# A nanobody against the charged and aromatic strands of a YkuD domain

A surface built from β-strands asks a binder to solve several chemical problems at once. On this YkuD domain-containing protein from Synechococcales, tryptophans lay among acidic and basic side chains, next to exposed backbone groups. A nanobody covering such a patch has to fit the rings while compensating the polar groups for the water they lose.

The target sequence: MLPFFLGEPQELPDPALPTQFAKHVAETEEPWLELAPTPQRDRRGNRLWDLTLWRGERPLRRWTTVTGRPETERLDRFWRPGNHAPLPPGAYTVGSPIKLHSGDLYEIGRSWFIPVDPLFGTTRGHFGIHEDVSLDGTAGCIGLAGRALTEEVTRWVKQVGARYLVVLG

The starting nanobody: QVQLVESGGGLVQPGGSLRLSCAASGFTFSNYFMTWVRQAPGKGPEWIAVISRAGYTRRTDSTKGRFTISRDNAKNTLYLQMTSLKPEDTALYYCAKDSGNFENLDYRGPGTQVTVSS

In silico complex, binder last:
């Protein structure tokens, strides 16, 4: 047994604790993204999620998004690759937007993919912000209704340089 | 159409408290973020606080720990609880419905005057 390796809890942000991480990034006054569920659903049953761009605690933009699918939203969000549950709560890094011309994300949704990578433990991956072309929800990515909206979100992320996404709930 | 009517302002001494209300009509209140802004004489609008559809809140540093935004969706009403008021809080206070762009807030109501003076 190695009891002296049991450290005291750190006051540092734990990326698996999204509320604490969000408080920390808001104190940096840097731009950051927050994804939070709403009580509303669209006509197809997809839960609506608010994607908010903050600078510190000041909101700059808000967009309505979806993640996962209605039939899978209550499934395990962390440990089952390939279940179409919403991306798990926690902190993510935001990667540089990738211009899509072809590929396996959405063949007909040729616009932008903004990678978001978990900073916490999970067996699910390949998350991003992109167009929800079918409007039927996503496999777990953050889906936007239409190319124009996707280009707008991409423009804002590029212009302000948001480094973190925090998924609440 | 969209109507926002602010109330609850008044004259108060430094250190005092007020609760502002914003009565909303003409839209589905629970579907929108709501914000409070203020405008002091001779200054541009200042964002104070925001509350999400799900009830998450954020506020500006200048009101740190003194102002609390809340909402009652059953009454279509937004609130701002203000405590420890200071002379620099003197302003006309407005609520605004979100448009997805918080840099160009669109105020609909007459505002409610808060005056903090000894």
């Amino acid at each position: 047994m190695l009891p002296f390796f049991l450290g005291e809890p750190q006051e540092l942000p734990d990326p698996a604790l999204p509320t604490q991480f969000a408080k920390h990034v808001a104190e940096t006054e840097e731009p950051w993204l927050e994804l939070a569920p709403t009580p509303q659903r669209d006509r197809r049953g997809n839960r609506l999620w608010d994607l908010t761009l903050w600078r510190g605690e000041r909101p700059l933009r808000r967009w309505t998004t979806v993640t996962g699918r209605p039939e899978t939203e209550r499934l395990d969000r962390f440990w089952r690759p390939g279940n179409h549950a919403p991306l798990p709560p926690g902190a993510y890094t935001v990667g540089s937007p990738i211009k899509l011309h072809s590929g396996d994300l959405y063949e007909i949704g040729r616009s932008w993919f903004i990678p978001v990578d978990p900073l916490f433990g999970t067996t699910r991956g390949h998350f991003g912000i992109h167009e929800d072309v079918s409007l039927d929800g996503t496999a777990g990515c953050i889906g936007l209704a239409g190319r124009a909206l996707t280009e707008e979100v991409t423009r804002w992320v590029k212009q302000v340089g948001a480094r973190y996404l925090v998924v609440l709930g | 159409q969209v109507q926002l009517v602010e109330s609850g302002g008044g004259l108060v001494q430094p250190g005092g408290s007020l609760r502002l209300s914003c009565a909303a009509s003409g839209f589905t209140f629970s579907n929108y973020f709501m914000t409070w802004v203020r405008q002091a004489p001779g200054k541009g609008p200042e964002w104070i606080a925001v509350i999400s559809r799900a009830g998450y809140t954020r506020r500006t540093d200048s009101t740190k720990g003194r102002f609390t935004i809340s909402r009652d969706n059953a009454k279509n009403t937004l609130y701002l609880q203000m405590t420890s008021l200071k002379p620099e809080d003197t302003a006309l206070y407005y609520c605004a419905k979100d448009s997805g762009n918080f840099e160009n807030l669109d105020y609909r109501g007459p505002g409610t005057q808060v005056t903090v003076s000894s």

Numbering runs sequentially along each chain and follows no antibody scheme. Nothing here was measured: the structures were computed, and every effect on binding was judged from how a structure prediction model rated the interface.

In the starting model, the nanobody's CDR3 ran along target Pro59 to Arg62, its CDR2 lay over target Trp32 and Trp54, and its CDR1 reached target Gln40, Asp50 and Arg62. Each mutant was made from, and compared with, the best design so far, called the parent sequence.

## The phenylalanines of CDR1 and CDR3

The first mutant changed nanobody phenylalanine 33 to alanine and phenylalanine 102 to proline, and it ranked far lower. Phe33 had rested on target Asp50 and Arg62, while Phe102 lay along target Pro59 to Arg62 and made a main-chain hydrogen bond with Leu60. The mutant could not be placed reliably on the target. Both rings were gone, and proline cannot donate a backbone hydrogen bond, so several losses may have combined.

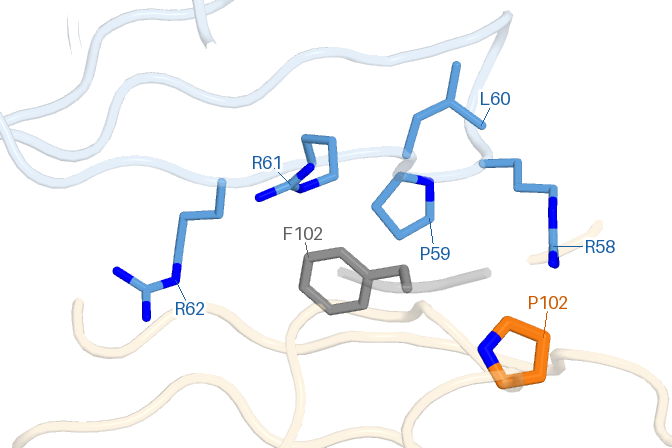
Phenylalanine 102 to proline is overlaid on the parent pose beside target Pro59 to Arg62, with the old side chain gray, the new one orange and target residues blue. These views use one predicted model apiece and draw its polar contacts as dashes; the text goes by what most predictions agree on, which may be fewer bonds.

Changing phenylalanine 33 and phenylalanine 102 both to glutamate was also predicted to weaken binding greatly. No dependable complex emerged. Carboxylates might in principle have paired with target Arg61 and Arg62, but that opportunity apparently could not replace the flat surfaces of the rings.

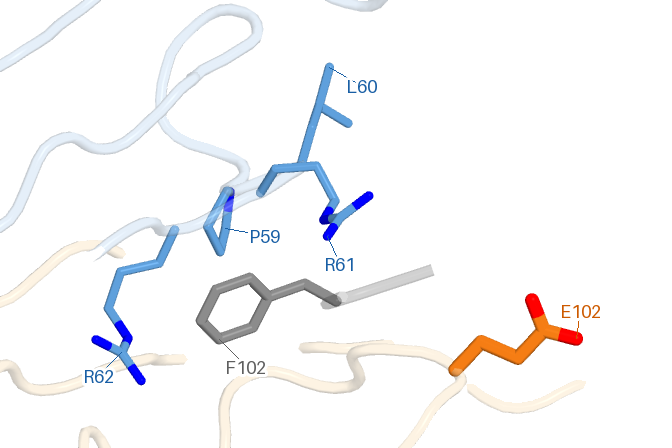
Phenylalanine 102 to glutamate is overlaid on the parent pose beside target Pro59 to Arg62.

## The arginines of CDR2

Nanobody arginine 53 to serine, with arginine 58 to histidine, ranked far lower. Arg53 had formed a salt bridge with target Asp50 and a hydrogen bond to target Thr64, though it sat near the like charge of target Arg62. Nanobody Arg58 had lain against target Trp32, Trp54 and Glu57 while pairing with Glu34. The mutant's orientation was uncertain, and its shorter side chains probably could not maintain the salt bridges.

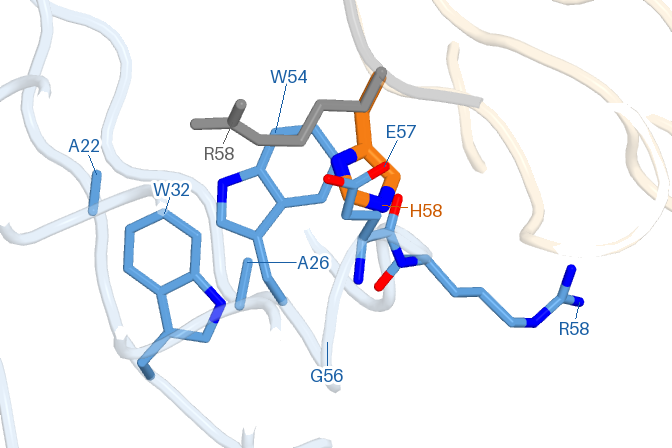
Arginine 58 to histidine appears in the parent pose near target Trp32, Trp54 and Glu57.

A mutant carrying arginine 58 to isoleucine and glutamate 103 to leucine was predicted to bind much more weakly. It had no well-defined binding mode. Nanobody Glu103 had only grazed target Leu60 and Trp156, so suspicion fell mainly on position 58, where isoleucine offered the target's tryptophans some hydrocarbon but had no charge for Glu34.

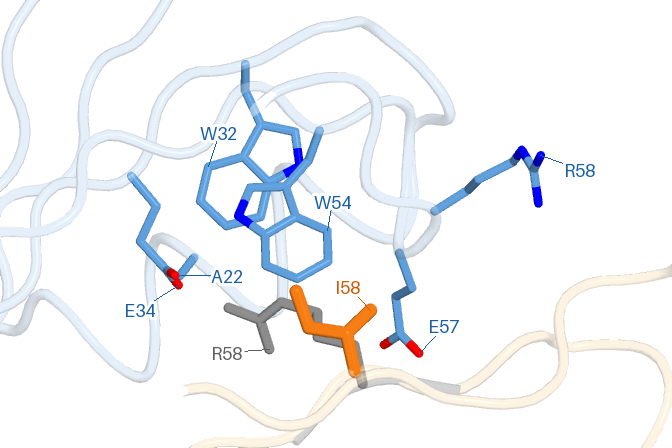
Arginine 58 to isoleucine appears in the parent pose near target Trp32, Glu34 and Trp54.

Combining phenylalanine 33 to alanine with arginine 58 to histidine likewise ranked far lower. The model found no convincing placement, even with the nanobody's CDR3 unchanged. This suggested that the loop needed support from the packing on target Arg62, the contacts at the target's tryptophans, or both.

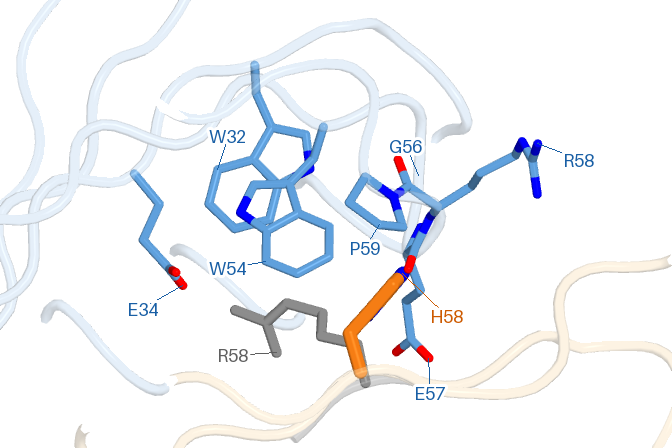
Arginine 58 to histidine is superimposed on the parent pose with target Trp32, Glu34, Trp54 and Pro59.

## Around the target's Arg61, Arg62 and Asp50

Tyrosine 56 to threonine, together with asparagine 101 to aspartate, was predicted to strengthen binding. Nanobody Asp101 kept the asparagine's packing against target Arg61 and added a salt bridge to it. Thr56 gave up the tyrosine's contacts with target Ala36 and Leu168 and made no lasting ones of its own. The new charge pair was the likelier source of the gain, although neither mutation was tested alone. Both entered the parent sequence.

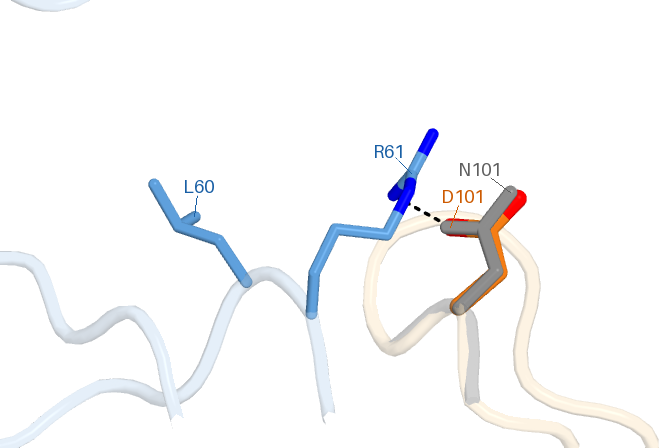
Asparagine 101 to aspartate is shown with target Leu60 and Arg61.

Against this new parent, serine 30 to arginine with arginine 53 to lysine ranked far lower. Nanobody Ser30 had only brushed target Gln40. Arg53, in this parent, touched target Thr38, hydrogen-bonded to Gln40 and paired with Asp50, still close to Arg62. The mutant gave no trustworthy complex. Lysine may have retained the repulsion from target Arg62 without reproducing arginine's hydrogen-bond geometry.

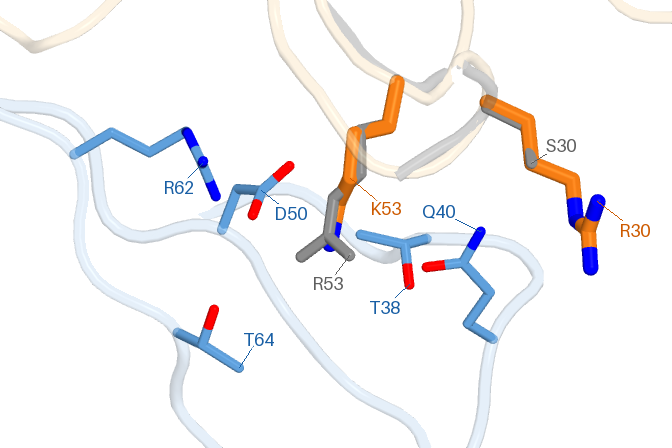
Arginine 53 to lysine and serine 30 to arginine are overlaid on the parent pose near target Gln40, Asp50 and Arg62.

Exchanging the CDR1 aromatics, tyrosine 32 to phenylalanine and phenylalanine 33 to tyrosine, was predicted to weaken binding. Nanobody position 32 remained in glancing contact with target Arg62. Tyr33 kept its packing on target Asp50 and Arg62 and even gained hydrogen bonds to target Asp50 and Thr52, so the contacts did not explain the decline. One possibility is that burying the hydroxyl cost more than those bonds returned.

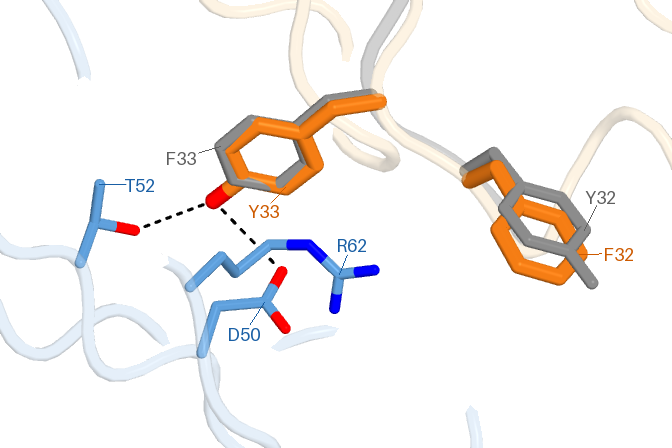
Phenylalanine 33 to tyrosine and tyrosine 32 to phenylalanine are shown with target Asp50, Thr52 and Arg62.

When phenylalanine 33 to tyrosine came with aspartate 98 to arginine, the mutant ranked far lower. Nanobody Asp98 had formed a salt bridge with target Arg62, and the mutation put a positive charge in its place. Tyr33 had been compatible with a defined complex in the preceding mutant, whereas this one had none, which pointed to the charge reversal as the larger problem.

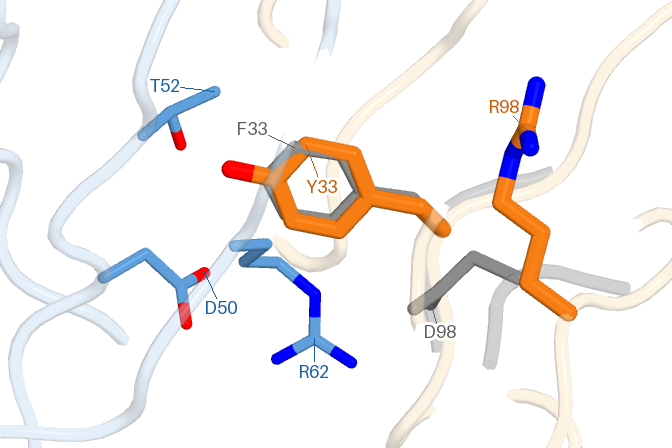
Phenylalanine 33 to tyrosine and aspartate 98 to arginine appear in the parent pose with target Asp50, Thr52 and Arg62.

Much weaker binding was also predicted for arginine 59 to histidine with aspartate 98 to glutamate. The nanobody's position on the target was unresolved. Its Arg59 had made only marginal contact with target Glu57, making position 98 the more plausible cause. Glutamate preserved the charge, but its extra methylene may have misaligned the carboxylate with target Arg62.

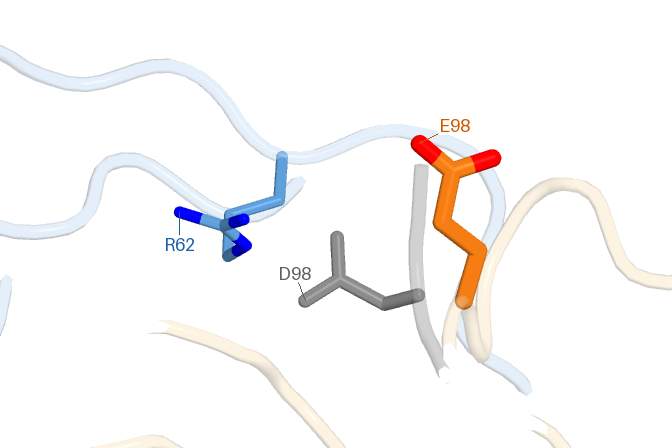
Aspartate 98 to glutamate is superimposed on the parent pose beside target Arg62.

## CDR2 and the neighbouring edge of CDR1

Arginine 53 to glycine plus arginine 58 to aspartate ranked far below the parent sequence. This removed the nanobody's partners for target Asp50 and Glu34, and no reliable complex remained. An aspartate at position 58 would presumably have covered little of the target's tryptophans while facing the like charges of Glu34 and Glu57.

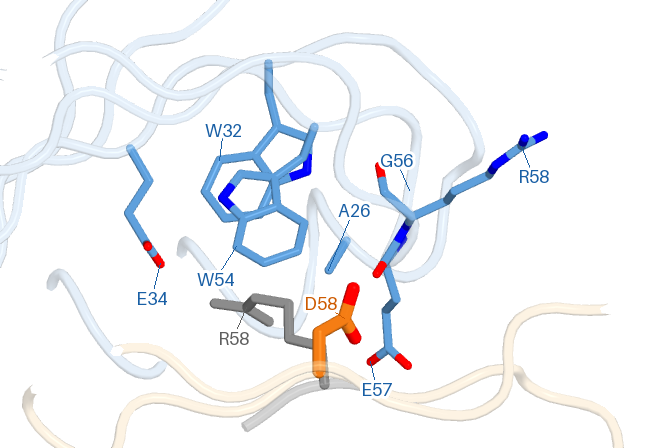
Arginine 58 to aspartate is overlaid on the parent pose among target Trp32, Glu34, Trp54 and Glu57.

The mutant with serine 30 to arginine and arginine 53 to threonine was predicted to bind more tightly, and it became the parent sequence. Nanobody Arg30, like the serine, only skimmed target Gln40. Thr53 traded the salt bridge with target Asp50 for a hydrogen bond and lost the contacts with Thr38 and Gln40, but it no longer held a positive charge near target Arg62. The earlier lysine mutant had also carried Arg30, so threonine was clearly preferred to lysine at position 53. Relief of repulsion was a reasonable explanation, though Arg30 may have shared in the gain over the parent.

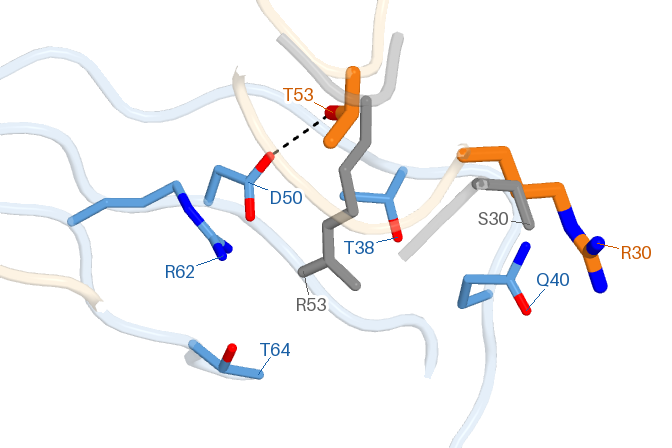
Arginine 53 to threonine and serine 30 to arginine are shown with target Thr38, Gln40, Asp50 and Arg62.

Threonine 53 to serine with arginine 58 to histidine then ranked far lower. The model could not settle on an arrangement. Serine still had a hydroxyl to offer target Asp50, whereas histidine, shorter and mostly neutral, seemed a poor substitute for an arginine spanning target Trp32, Trp54 and Glu34. Every mutant lacking nanobody Arg58 had fallen steeply, although always with a second mutation present.

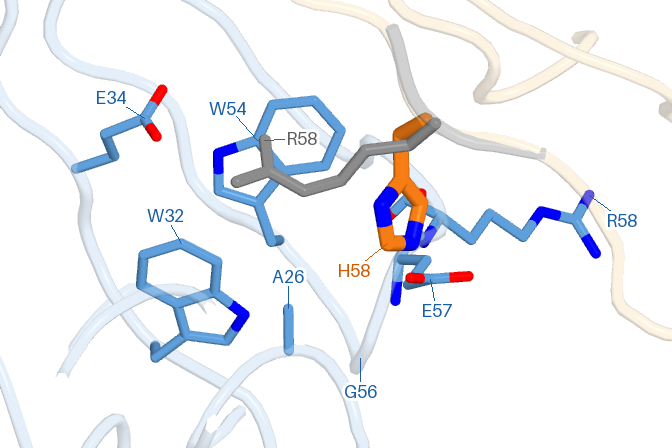
Arginine 58 to histidine is set in the parent pose beside target Trp32, Glu34, Trp54 and Glu57.

## Packing around the target's Pro59

In CDR3, aspartate 101 to tyrosine with phenylalanine 102 to isoleucine was predicted to weaken binding sharply. No credible binding mode was found. Tyrosine could not keep the salt bridge to target Arg61, and the β-branched isoleucine probably lay less well than a ring along target Pro59 to Arg62. The two effects could not be separated.

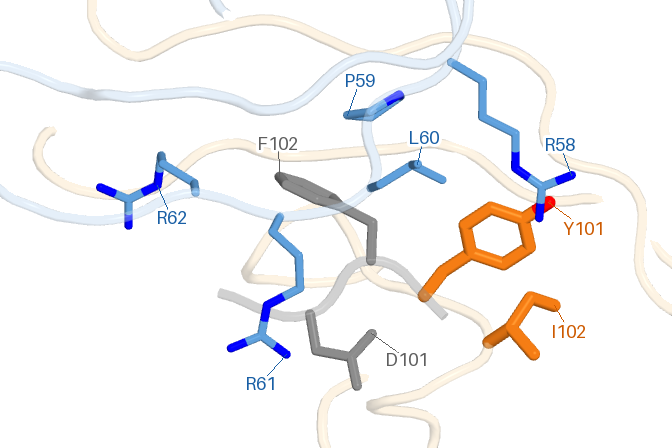
Aspartate 101 to tyrosine and phenylalanine 102 to isoleucine are overlaid on the parent pose along target Arg58 to Arg62.

Valine 50 to glutamine and threonine 53 to tyrosine together ranked far lower. Nanobody Val50 had nestled against target Trp54 and Pro59, and Thr53 had hydrogen-bonded to target Asp50. With the mutant's placement in doubt, the cause could only be inferred: glutamine brought a polar amide to a nonpolar contact, and tyrosine's rigid ring was unlikely to put its hydroxyl where threonine's had been.

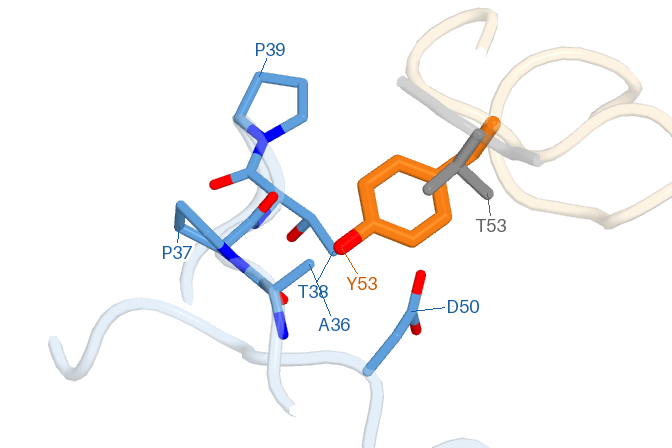
Threonine 53 to tyrosine appears in the parent pose near target Ala36 to Pro39 and Asp50.

## The rim and the loop positions beside Arg62 and Trp54 of the target

Arginine 30 to leucine with arginine 59 to asparagine gave a mutant predicted to bind more weakly. Nanobody Leu30 lost the fleeting contact with target Gln40, while Asn59 grazed target Glu57 much as the arginine had. Such small differences did not account for the result, although removing two positive charges could have altered longer-range electrostatics.

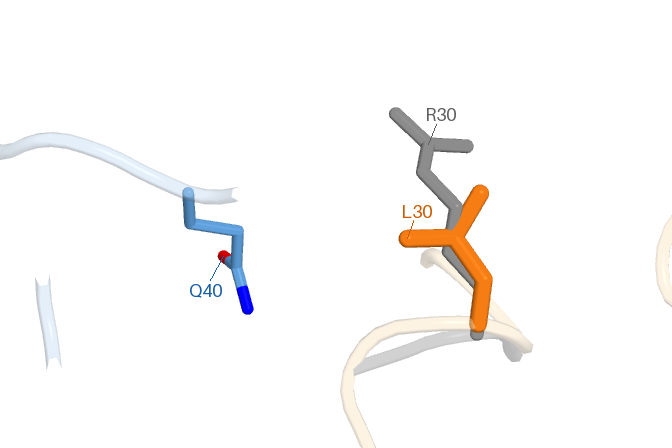
Arginine 30 to leucine is shown with target Gln40.

Returning arginine 30 to serine while changing aspartate 98 to glutamate ranked far lower. Nanobody Asp98 had both leaned on target Arg62 and paired with its charge, and the mutant yielded no well-determined complex. Earlier parents had accommodated Ser30, and Glu98 had now fared badly with two different partners, strengthening the inference that side-chain length mattered here.

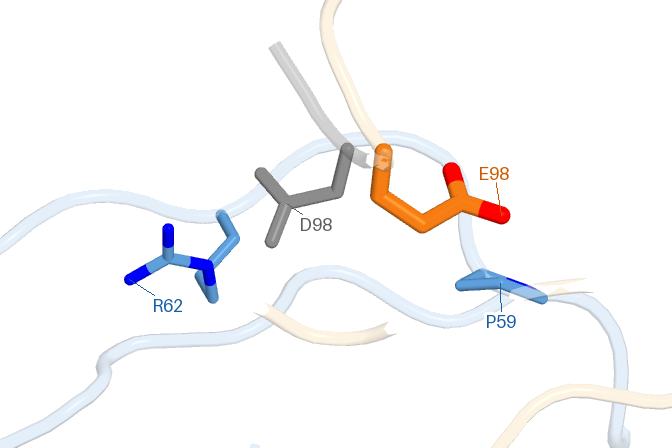
Aspartate 98 to glutamate is set in the parent pose with target Pro59 and Arg62.

Serine 52 to threonine with serine 99 to asparagine ranked higher, and both mutations were kept. Neither nanobody serine had made a persistent contact with the target. Thr52 now rested against target Trp54, while Asn99 still had no steady partner. The added methyl group plausibly improved packing on the indole, though an indirect effect of Asn99 on CDR3 could not be excluded.

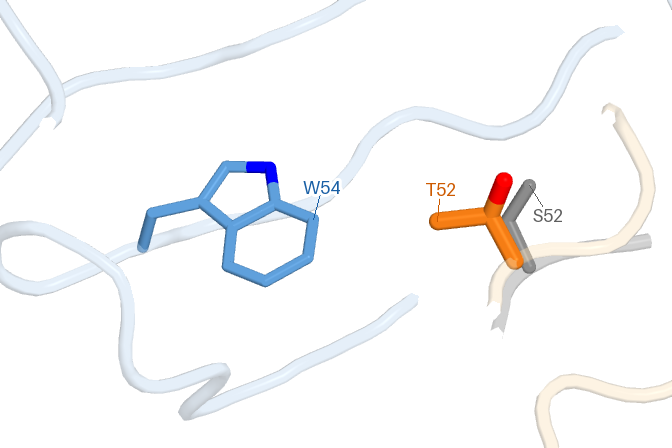
Serine 52 to threonine is shown with target Trp54.

## The interface as a whole

That mutant was the best design overall and ranked far higher than the starting nanobody. It carried serine 30 to arginine, serine 52 to threonine, arginine 53 to threonine, tyrosine 56 to threonine, serine 99 to asparagine and asparagine 101 to aspartate, and its interface was predicted with confidence.

The final sequence: QVQLVESGGGLVQPGGSLRLSCAASGFTFRNYFMTWVRQAPGKGPEWIAVITTAGTTRRTDSTKGRFTISRDNAKNTLYLQMTSLKPEDTALYYCAKDNGDFENLDYRGPGTQVTVSS

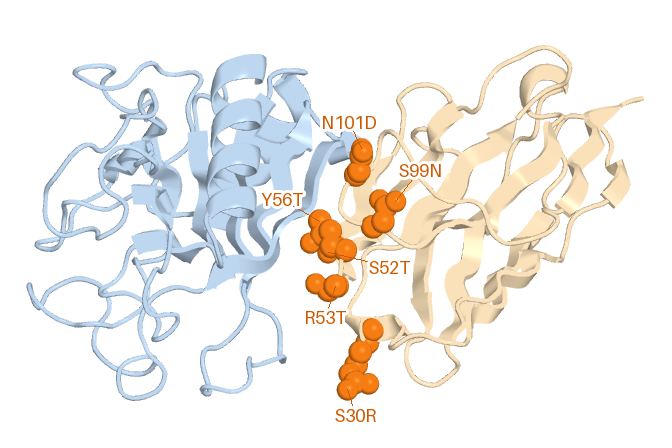
The whole final complex is shown with the target pale blue, the nanobody pale orange and the side chains that differ from the start as orange spheres.

The predictions favored a binder that matched charge locally and packed closely beside each charge pair. Along target Pro59 to Arg62, that meant main-chain hydrogen bonds from nanobody Gly100 and Phe102, the ring of Phe102, and aspartates at 98 and 101 facing target Arg62 and Arg61. Around target Trp32, Trp54 and Glu34, it meant an arginine at nanobody position 58, with Phe33, Val50 and Thr52 adding packing on the target's Trp54. Near target Asp50 and Arg62, where opposite charges sat together, the preferred residue at nanobody position 53 was the small, neutral, hydrogen-bonding threonine.

Because the mutations came in pairs, most single-position preferences remained inferences. Within that limit, the predictions argued against removing the nanobody's rings at 33 and 102, replacing its Arg58, lengthening Asp98 or reversing its charge, and placing lysine at 53. More tentatively, they disfavored tyrosine at 33 or 53 and a polar side chain at 50.